The target is a HigA family addiction module antidote protein.

Target sequence: MPIYNPAHPGLVLKDALEGANMTVTQFAGHIGVSRVTLSRVVNCRAGVTPEMSIKISQAFGQPSGDLWFKMQNAYDFWQASHKKQKPVRPLKLKVAA

Starting nanobody, numbered sequentially along the chain: QWQLVESGGGLVQAGGSLRLSCTASGFTFSPNIMGWYRQTAGNEREWVALITRHKITNYADSVKGRFTISRDNAKNTVYLQMNSLKPEDTAVYYCTALRLYASSYVDDYWGQGTPVTVSS

Co-folded model of the target and the binder:
Amino acid sequence: MPIYNPAHPGLVLKDALEGANMTVTQFAGHIGVSRVTLSRVVNCRAGVTPEMSIKISQAFGQPSGDLWFKMQNAYDFWQASHKKQKPVRPLKLKVAA
Amino acid sequence: QWQLVESGGGLVQAGGSLRLSCTASGFTFSPNIMGWYRQTAGNEREWVALITRHKITNYADSVKGRFTISRDNAKNTVYLQMNSLKPEDTAVYYCTALRLYASSYVDDYWGQGTPVTVSS
Repeated sequence: MPIYNPAHPGLVLKDALEGANMTVTQFAGHIGVSRVTLSRVVNCRAGVTPEMSIKISQAFGQPSGDLWFKMQNAYDFWQASHKKQKPVRPLKLKVAA
Repeated sequence: QWQLVESGGGLVQAGGSLRLSCTASGFTFSPNIMGWYRQTAGNEREWVALITRHKITNYADSVKGRFTISRDNAKNTVYLQMNSLKPEDTAVYYCTALRLYASSYVDDYWGQGTPVTVSS
């Protein structure tokens, strides 16, 4: 199977707004967040918080509020797991004498 | 009048494959984000996968690597290829369109669902 690199949820949201012919300013007003906050998410400069996920999900009429946050978590984990990092040695439990 | 019609569900043994289809009528398919959800008895609908009009995809962790969503805009159809099926994939699968313009409060943006049963 090819790599399962999840897209940043901002890219999905940007696509949705373009399809709806809706600006970031209009959507930000609709869900009650600042234009700057939403612009950062849409441009993948900030992640989707749980609160933002709920607001976006309500705007789309989705059955739960967690879709956008789940996408963000999957993206963040994939990014972290595919970076070189210094390995962490497992904890060594002391054996009582 | 818009409709989403799912098909392709059925009974399959664990490790098997199924391909679900969802065909839209009564609206332009191509500008919408399409998605698949599933529901087991007594639980809320669970998101499975989505695909944007530019074919950007995302998947729930529980299905990543086993399921593939795709779309054919000319046929107004979205697909879910389900491989390496497990008993926990047993559910009714629903197709939906994520629409910002939908001013309707009617839940008809969901299809009727197609049941999938995965036997051990």

All structures and binding outcomes here are computed predictions, not laboratory measurements.

Is mutating the binder's asparagine 58 to glutamine deleterious to binding?

Result: No, it is predicted to be neutral, and the start remains the running best. Both amides, in CDR2, hydrogen-bond to the target's Ala7 backbone and touch its Met71, so the extra length seems tolerable.

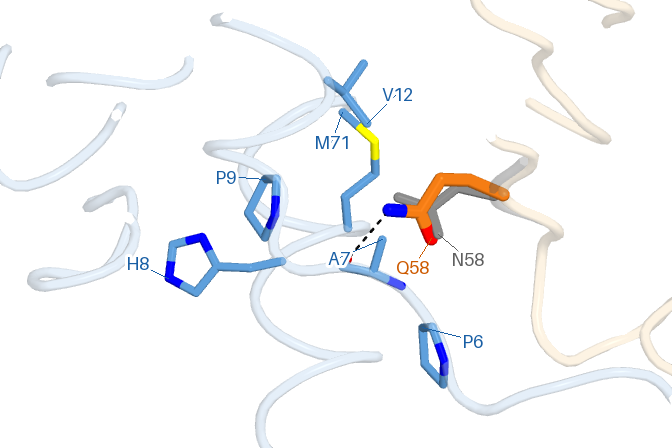
Asparagine 58 (gray) to glutamine (orange), with target residues including Ala7, Val12 and Met71 in blue. These views use one predicted model apiece and draw its polar contacts as dashes; only those that persist from model to model count as bonds in the text.

In what direction, if any, would arginine 53 to histidine, histidine 54 to isoleucine and leucine 100 to tyrosine move binding?

Result: Sharply downward, by prediction. The original arginine forms salt bridges with target Asp15 and Glu18, the histidine hydrogen-bonds to Asp15, and the leucine fills a hydrophobic patch. The variant cannot be placed reliably, and any of these changes could be responsible.

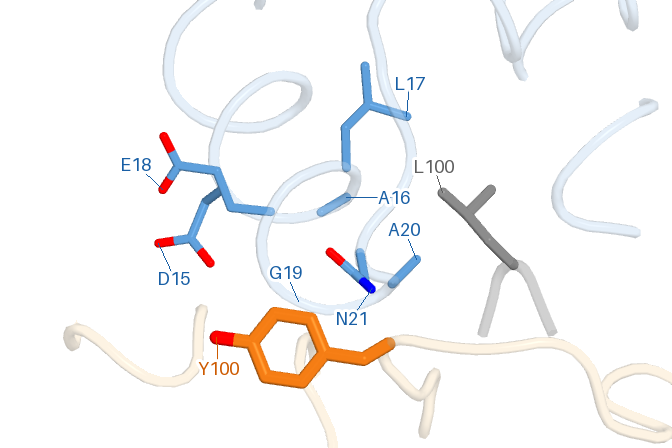
Leucine 100 to tyrosine, overlaid on the earlier pose near target Leu17 and Ala20.

Are arginine 53 to asparagine, leucine 98 to serine and leucine 100 to glutamate an upgrade over the running best?

Result: No, a predicted downgrade. Both CDR3 leucines lie against target Phe60, which probably suits polar replacements poorly, and the arginine's charge goes too.

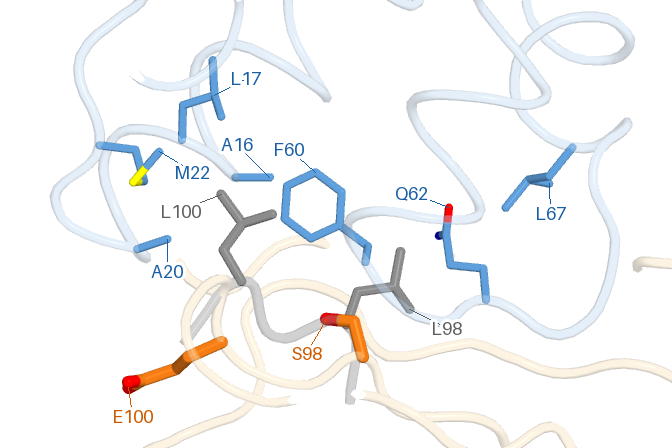
Leucine 100 to glutamate and leucine 98 to serine, near target Ala20 and Phe60.

Would you expect asparagine 58 to aspartate to leave the target bound more firmly?

Result: No, less firmly in the model. Aspartate lacks the amide's hydrogen-bond donor, so it plausibly forfeits the bond to the target's Ala7 backbone, which glutamine preserves.

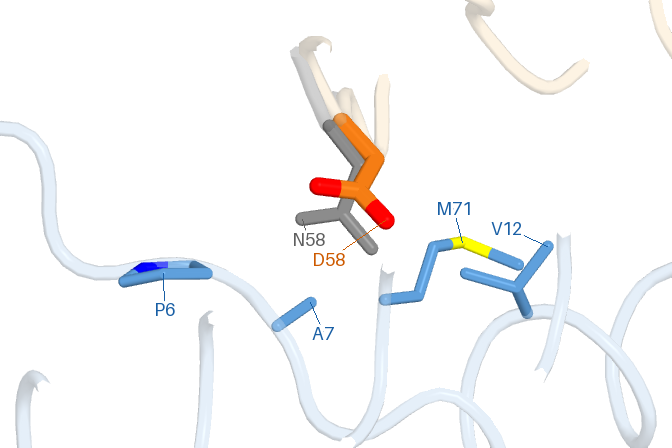
Asparagine 58 to aspartate, overlaid on the earlier pose near target Ala7 and Met71.

Are leucine 50 to phenylalanine and tyrosine 101 to threonine deleterious?

Result: Yes, predicted binding falls. Binder Leu50 nestles among target Val12, Leu67 and Met71, where a ring may be too bulky. Binder Tyr101 has no stable contact, though its mutation may still contribute.

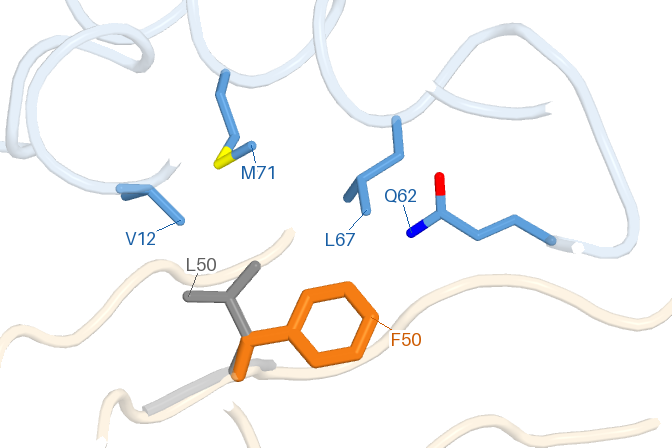
Leucine 50 to phenylalanine, overlaid on the earlier pose near target Val12, Leu67 and Met71.

Which way, if any, would arginine 53 to histidine with asparagine 58 to valine move binding?

Result: Downward, as computed. The new contacts are uncertain, but a mostly neutral histidine is a poor salt-bridge partner, and valine's side chain cannot hydrogen-bond to target Ala7.

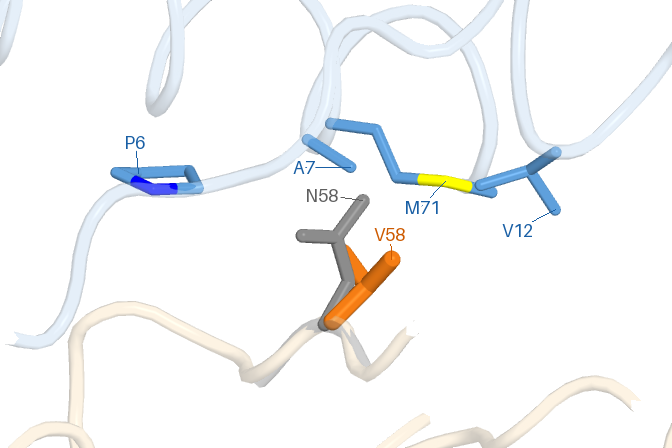
Asparagine 58 to valine, near target Ala7 and Met71.

Do threonine 52 to leucine, arginine 53 to histidine and leucine 98 to phenylalanine make an upgrade?

Result: No, a large predicted downgrade. Binder Thr52 and Arg53 both engage target Asp15, so losing hydroxyl and charge together may be costly. This trial cannot separate out the phenylalanine's effect.

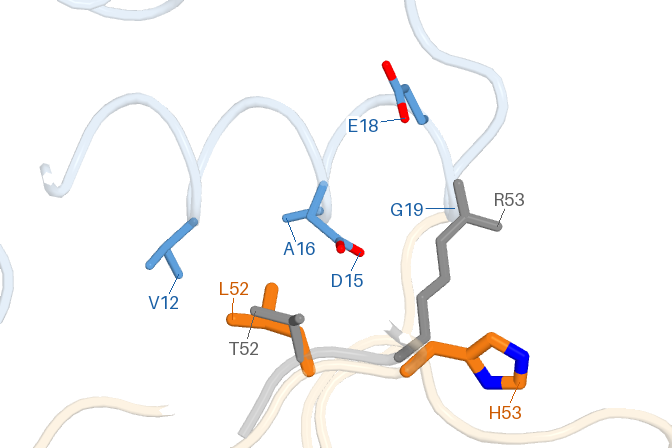
Threonine 52 to leucine and arginine 53 to histidine, overlaid on the earlier pose near target Asp15 and Glu18.

Does arginine 53 to serine leave the target held more firmly?

Result: No, far less firmly, by prediction. This lone mutation shows that the starting design depends on Arg53, presumably because a short, neutral side chain cannot replace its salt bridges to target Asp15 and Glu18.

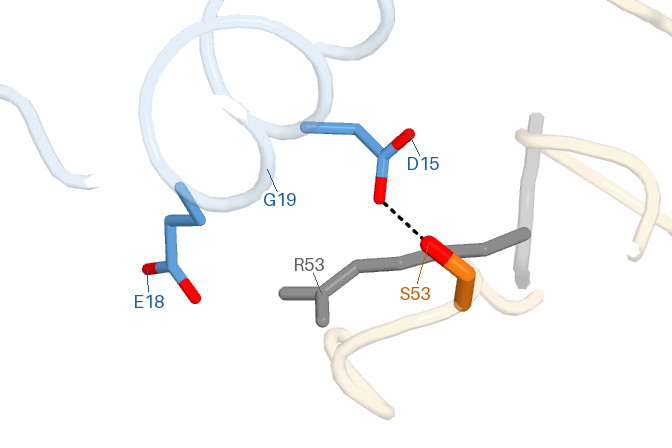
Arginine 53 to serine, near target Asp15 and Glu18.

Do leucine 50 to isoleucine and asparagine 58 to methionine harm binding?

Result: Yes, the predicted harm is large. Isoleucine branches closer to the backbone and may fit poorly against target Val12, Leu67 and Met71, while methionine has no side-chain donor for target Ala7.

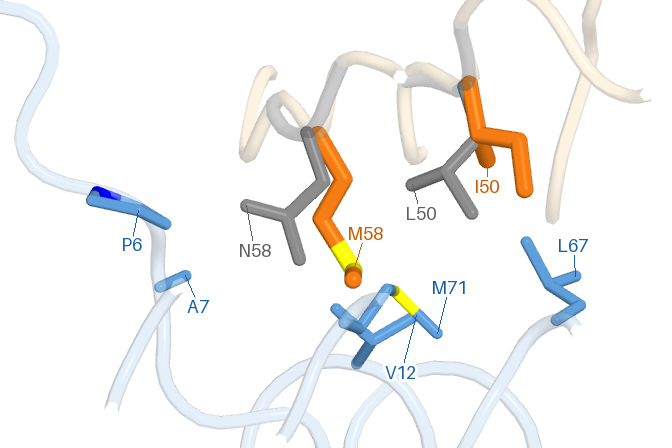
Asparagine 58 to methionine and leucine 50 to isoleucine, overlaid on the earlier pose near target Ala7 and Met71.

In what direction, if any, would aspartate 108 to asparagine move binding?

Result: Strongly upward in the model, making this the running best. The aspartate, in CDR3, has no lasting contact, whereas asparagine rests against target Gly61. A neutral amide is probably easier than a carboxylate to settle beside this loop.

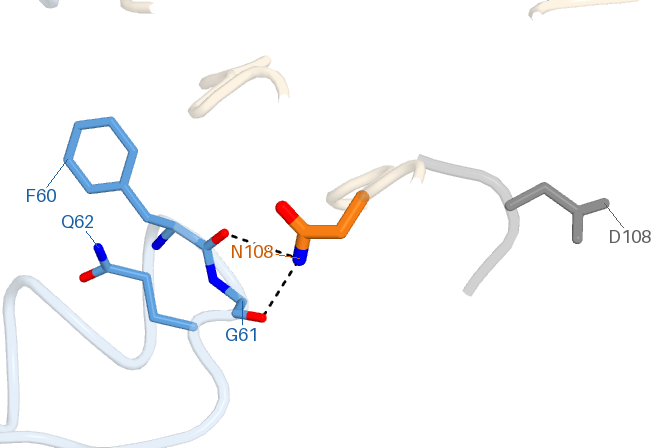
Aspartate 108 to asparagine, with the old binder overlaid on the new pose near target Phe60, Gly61 and Gln62.

Are arginine 53 to serine, arginine 99 to histidine and leucine 100 to glutamate an upgrade on this running best?

Result: No, a steep predicted downgrade. Binder Arg99 only grazes target Phe60. Likelier causes are removing Arg53's salt bridges and putting a charge where the leucine meets target Leu17, Ala20, Phe27 and Phe60.

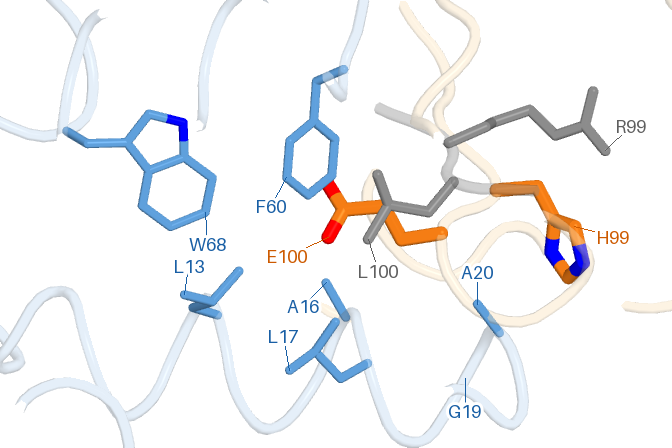
Leucine 100 to glutamate and arginine 99 to histidine, overlaid on the earlier pose near target Leu17 and Phe60.

Do you think histidine 54 to serine, leucine 98 to phenylalanine and tyrosine 105 to glutamate leave the target bound more firmly?

Result: Yes, more firmly by prediction, and all three carry forward. Serine keeps the hydrogen bonds to target Asp15, and binder Arg53 adds one through its backbone. Phenylalanine presses against target Phe60 and Leu67, which leucine only brushes, while position 105 makes no consistent contact either way. The fuller packing may explain the gain, although binder Trp47 and Leu50 lose some contact and no mutation is tested alone.

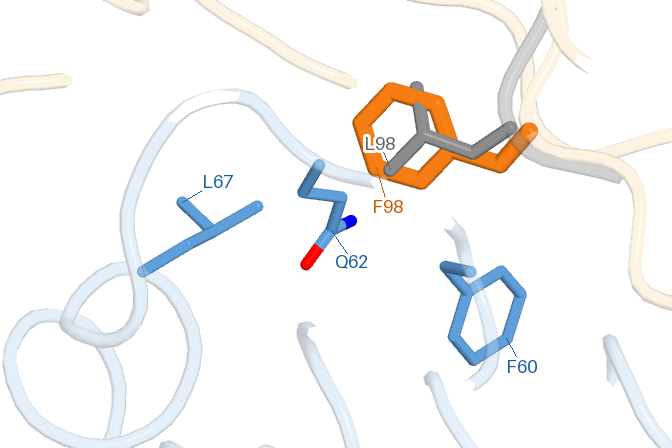
Leucine 98 to phenylalanine, near target Phe60, Gln62 and Leu67.

Are tyrosine 59 to arginine and serine 104 to glycine deleterious?

Result: No, they are predicted to be advantageous, and both join the running best. Neither old residue holds a contact, but arginine reaches target Pro6 and glycine skims target Met22. The binder shifts: its Trp47 gains target Lys70 and Met71, and its Leu50 regains Leu67, while its Ile33 leaves Ala16 and its Arg53 loses its bonds to Asp15. The benefit may come partly from this repositioning.

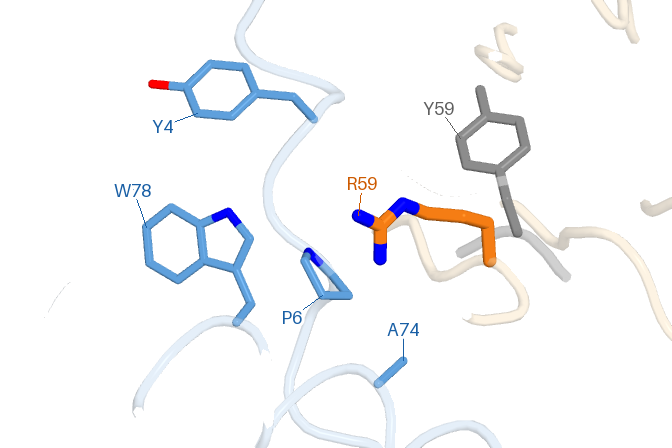
Tyrosine 59 to arginine, near target Tyr4, Pro6 and Trp78.

Where, if anywhere, would threonine 57 to arginine, alanine 102 to valine and valine 106 to alanine take binding?

Result: Far downward, as modelled. Binder Thr57's backbone hydrogen bond with target Ala7 gives way to glancing contact, and binder Arg59 leaves target Pro6. Alanine at 106 loses valine's packing against target Phe60, while position 102 stays marginal. Both loops appear to loosen.

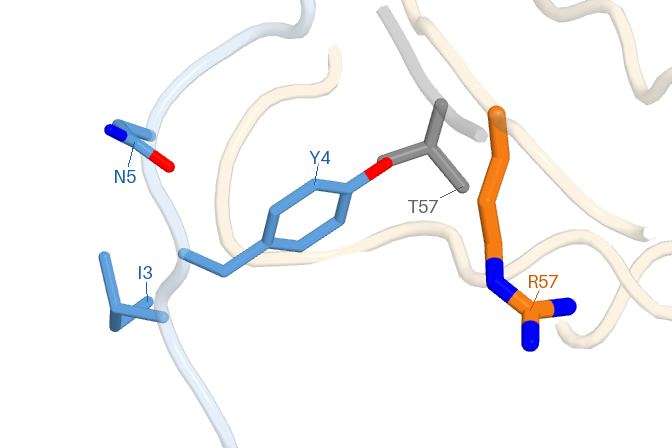
Threonine 57 to arginine, near target Ile3, Tyr4 and Asn5.

Is leucine 50 to phenylalanine with asparagine 108 to valine an upgrade?

Result: No, a large predicted downgrade, with no dependable bound arrangement. Binder Asn108 by now hydrogen-bonds to the backbone of target Phe60 and Gly61, which valine's side chain cannot do. The ring at 50 may again be crowded.

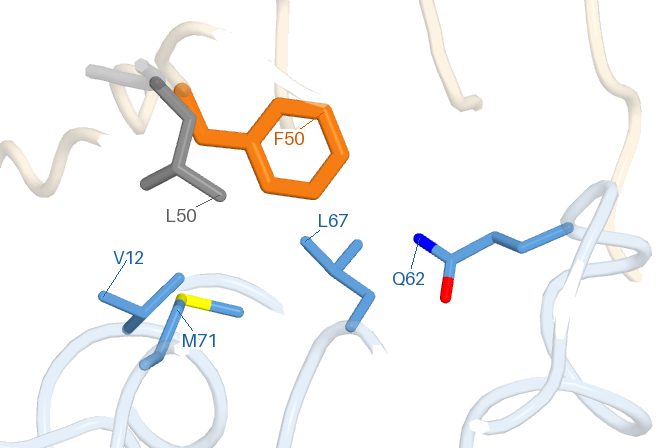
Leucine 50 to phenylalanine, near target Val12, Leu67 and Met71.

Would threonine 52 to asparagine, phenylalanine 98 to valine and valine 106 to glutamate hold the target more firmly?

Result: No, much less firmly in the prediction. The threonine hydrogen-bonds to target Asp15, and the other two original residues cover target Phe60. The new contacts are unresolved, but altered bonding geometry, lost bulk and a charge beside that ring could each hurt.

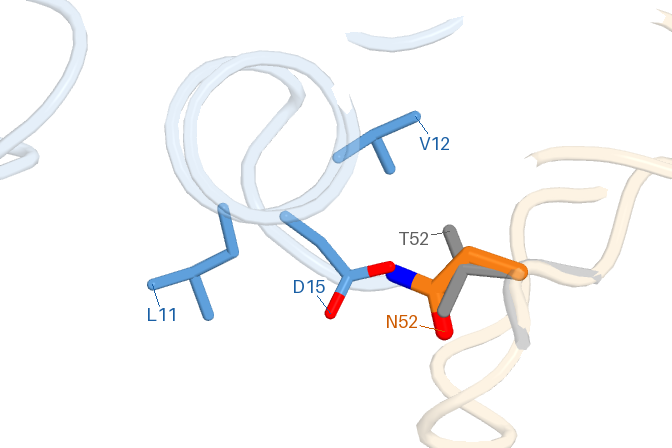
Threonine 52 to asparagine, overlaid on the earlier pose near target Val12 and Asp15.

The overall best design carries Ser54, Arg59, Phe98, Gly104, Glu105 and Asn108, and is predicted to bind far better than the start, with a confidently modelled interface.

Final sequence: QWQLVESGGGLVQAGGSLRLSCTASGFTFSPNIMGWYRQTAGNEREWVALITRSKITNRADSVKGRFTISRDNAKNTVYLQMNSLKPEDTAVYYCTAFRLYASGEVDNYWGQGTPVTVSS

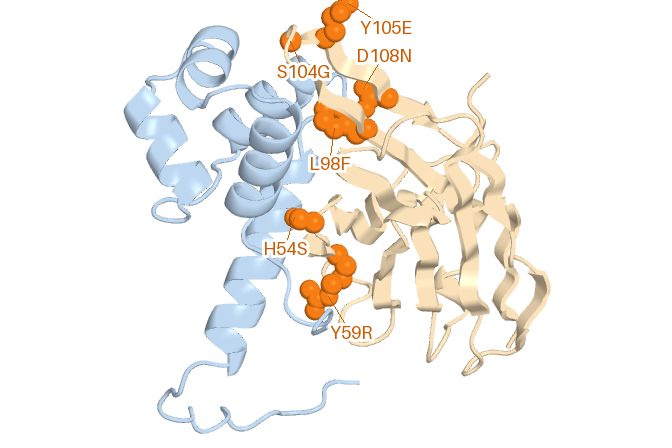
The final complex, with the target pale blue, the binder pale orange and side chains that differ from the start as orange spheres.

What, then, does this target want? The predictions favor hydrophobic binder residues around target Phe60 (Phe98, Leu100 and Val106), against target Leu67 and Met71 (Trp47 and Leu50), and on target Pro63 (Tyr37 and Trp110). They also favor well-placed hydrogen bonds: small hydroxyls at binder 52 and 54 for target Asp15, the backbone at 57 and an amide at 58 for target Ala7, and a neutral amide at 108 for the target's Phe60 and Gly61 backbone.

They disfavor aspartate at binder 58 or 108 and, judging only from combined mutations, reshaping Leu50 or putting glutamate at 100 or 106. Keeping binder Arg53 is prudent: every trial replacing it fares worse, although it is not a steady contact in the final model.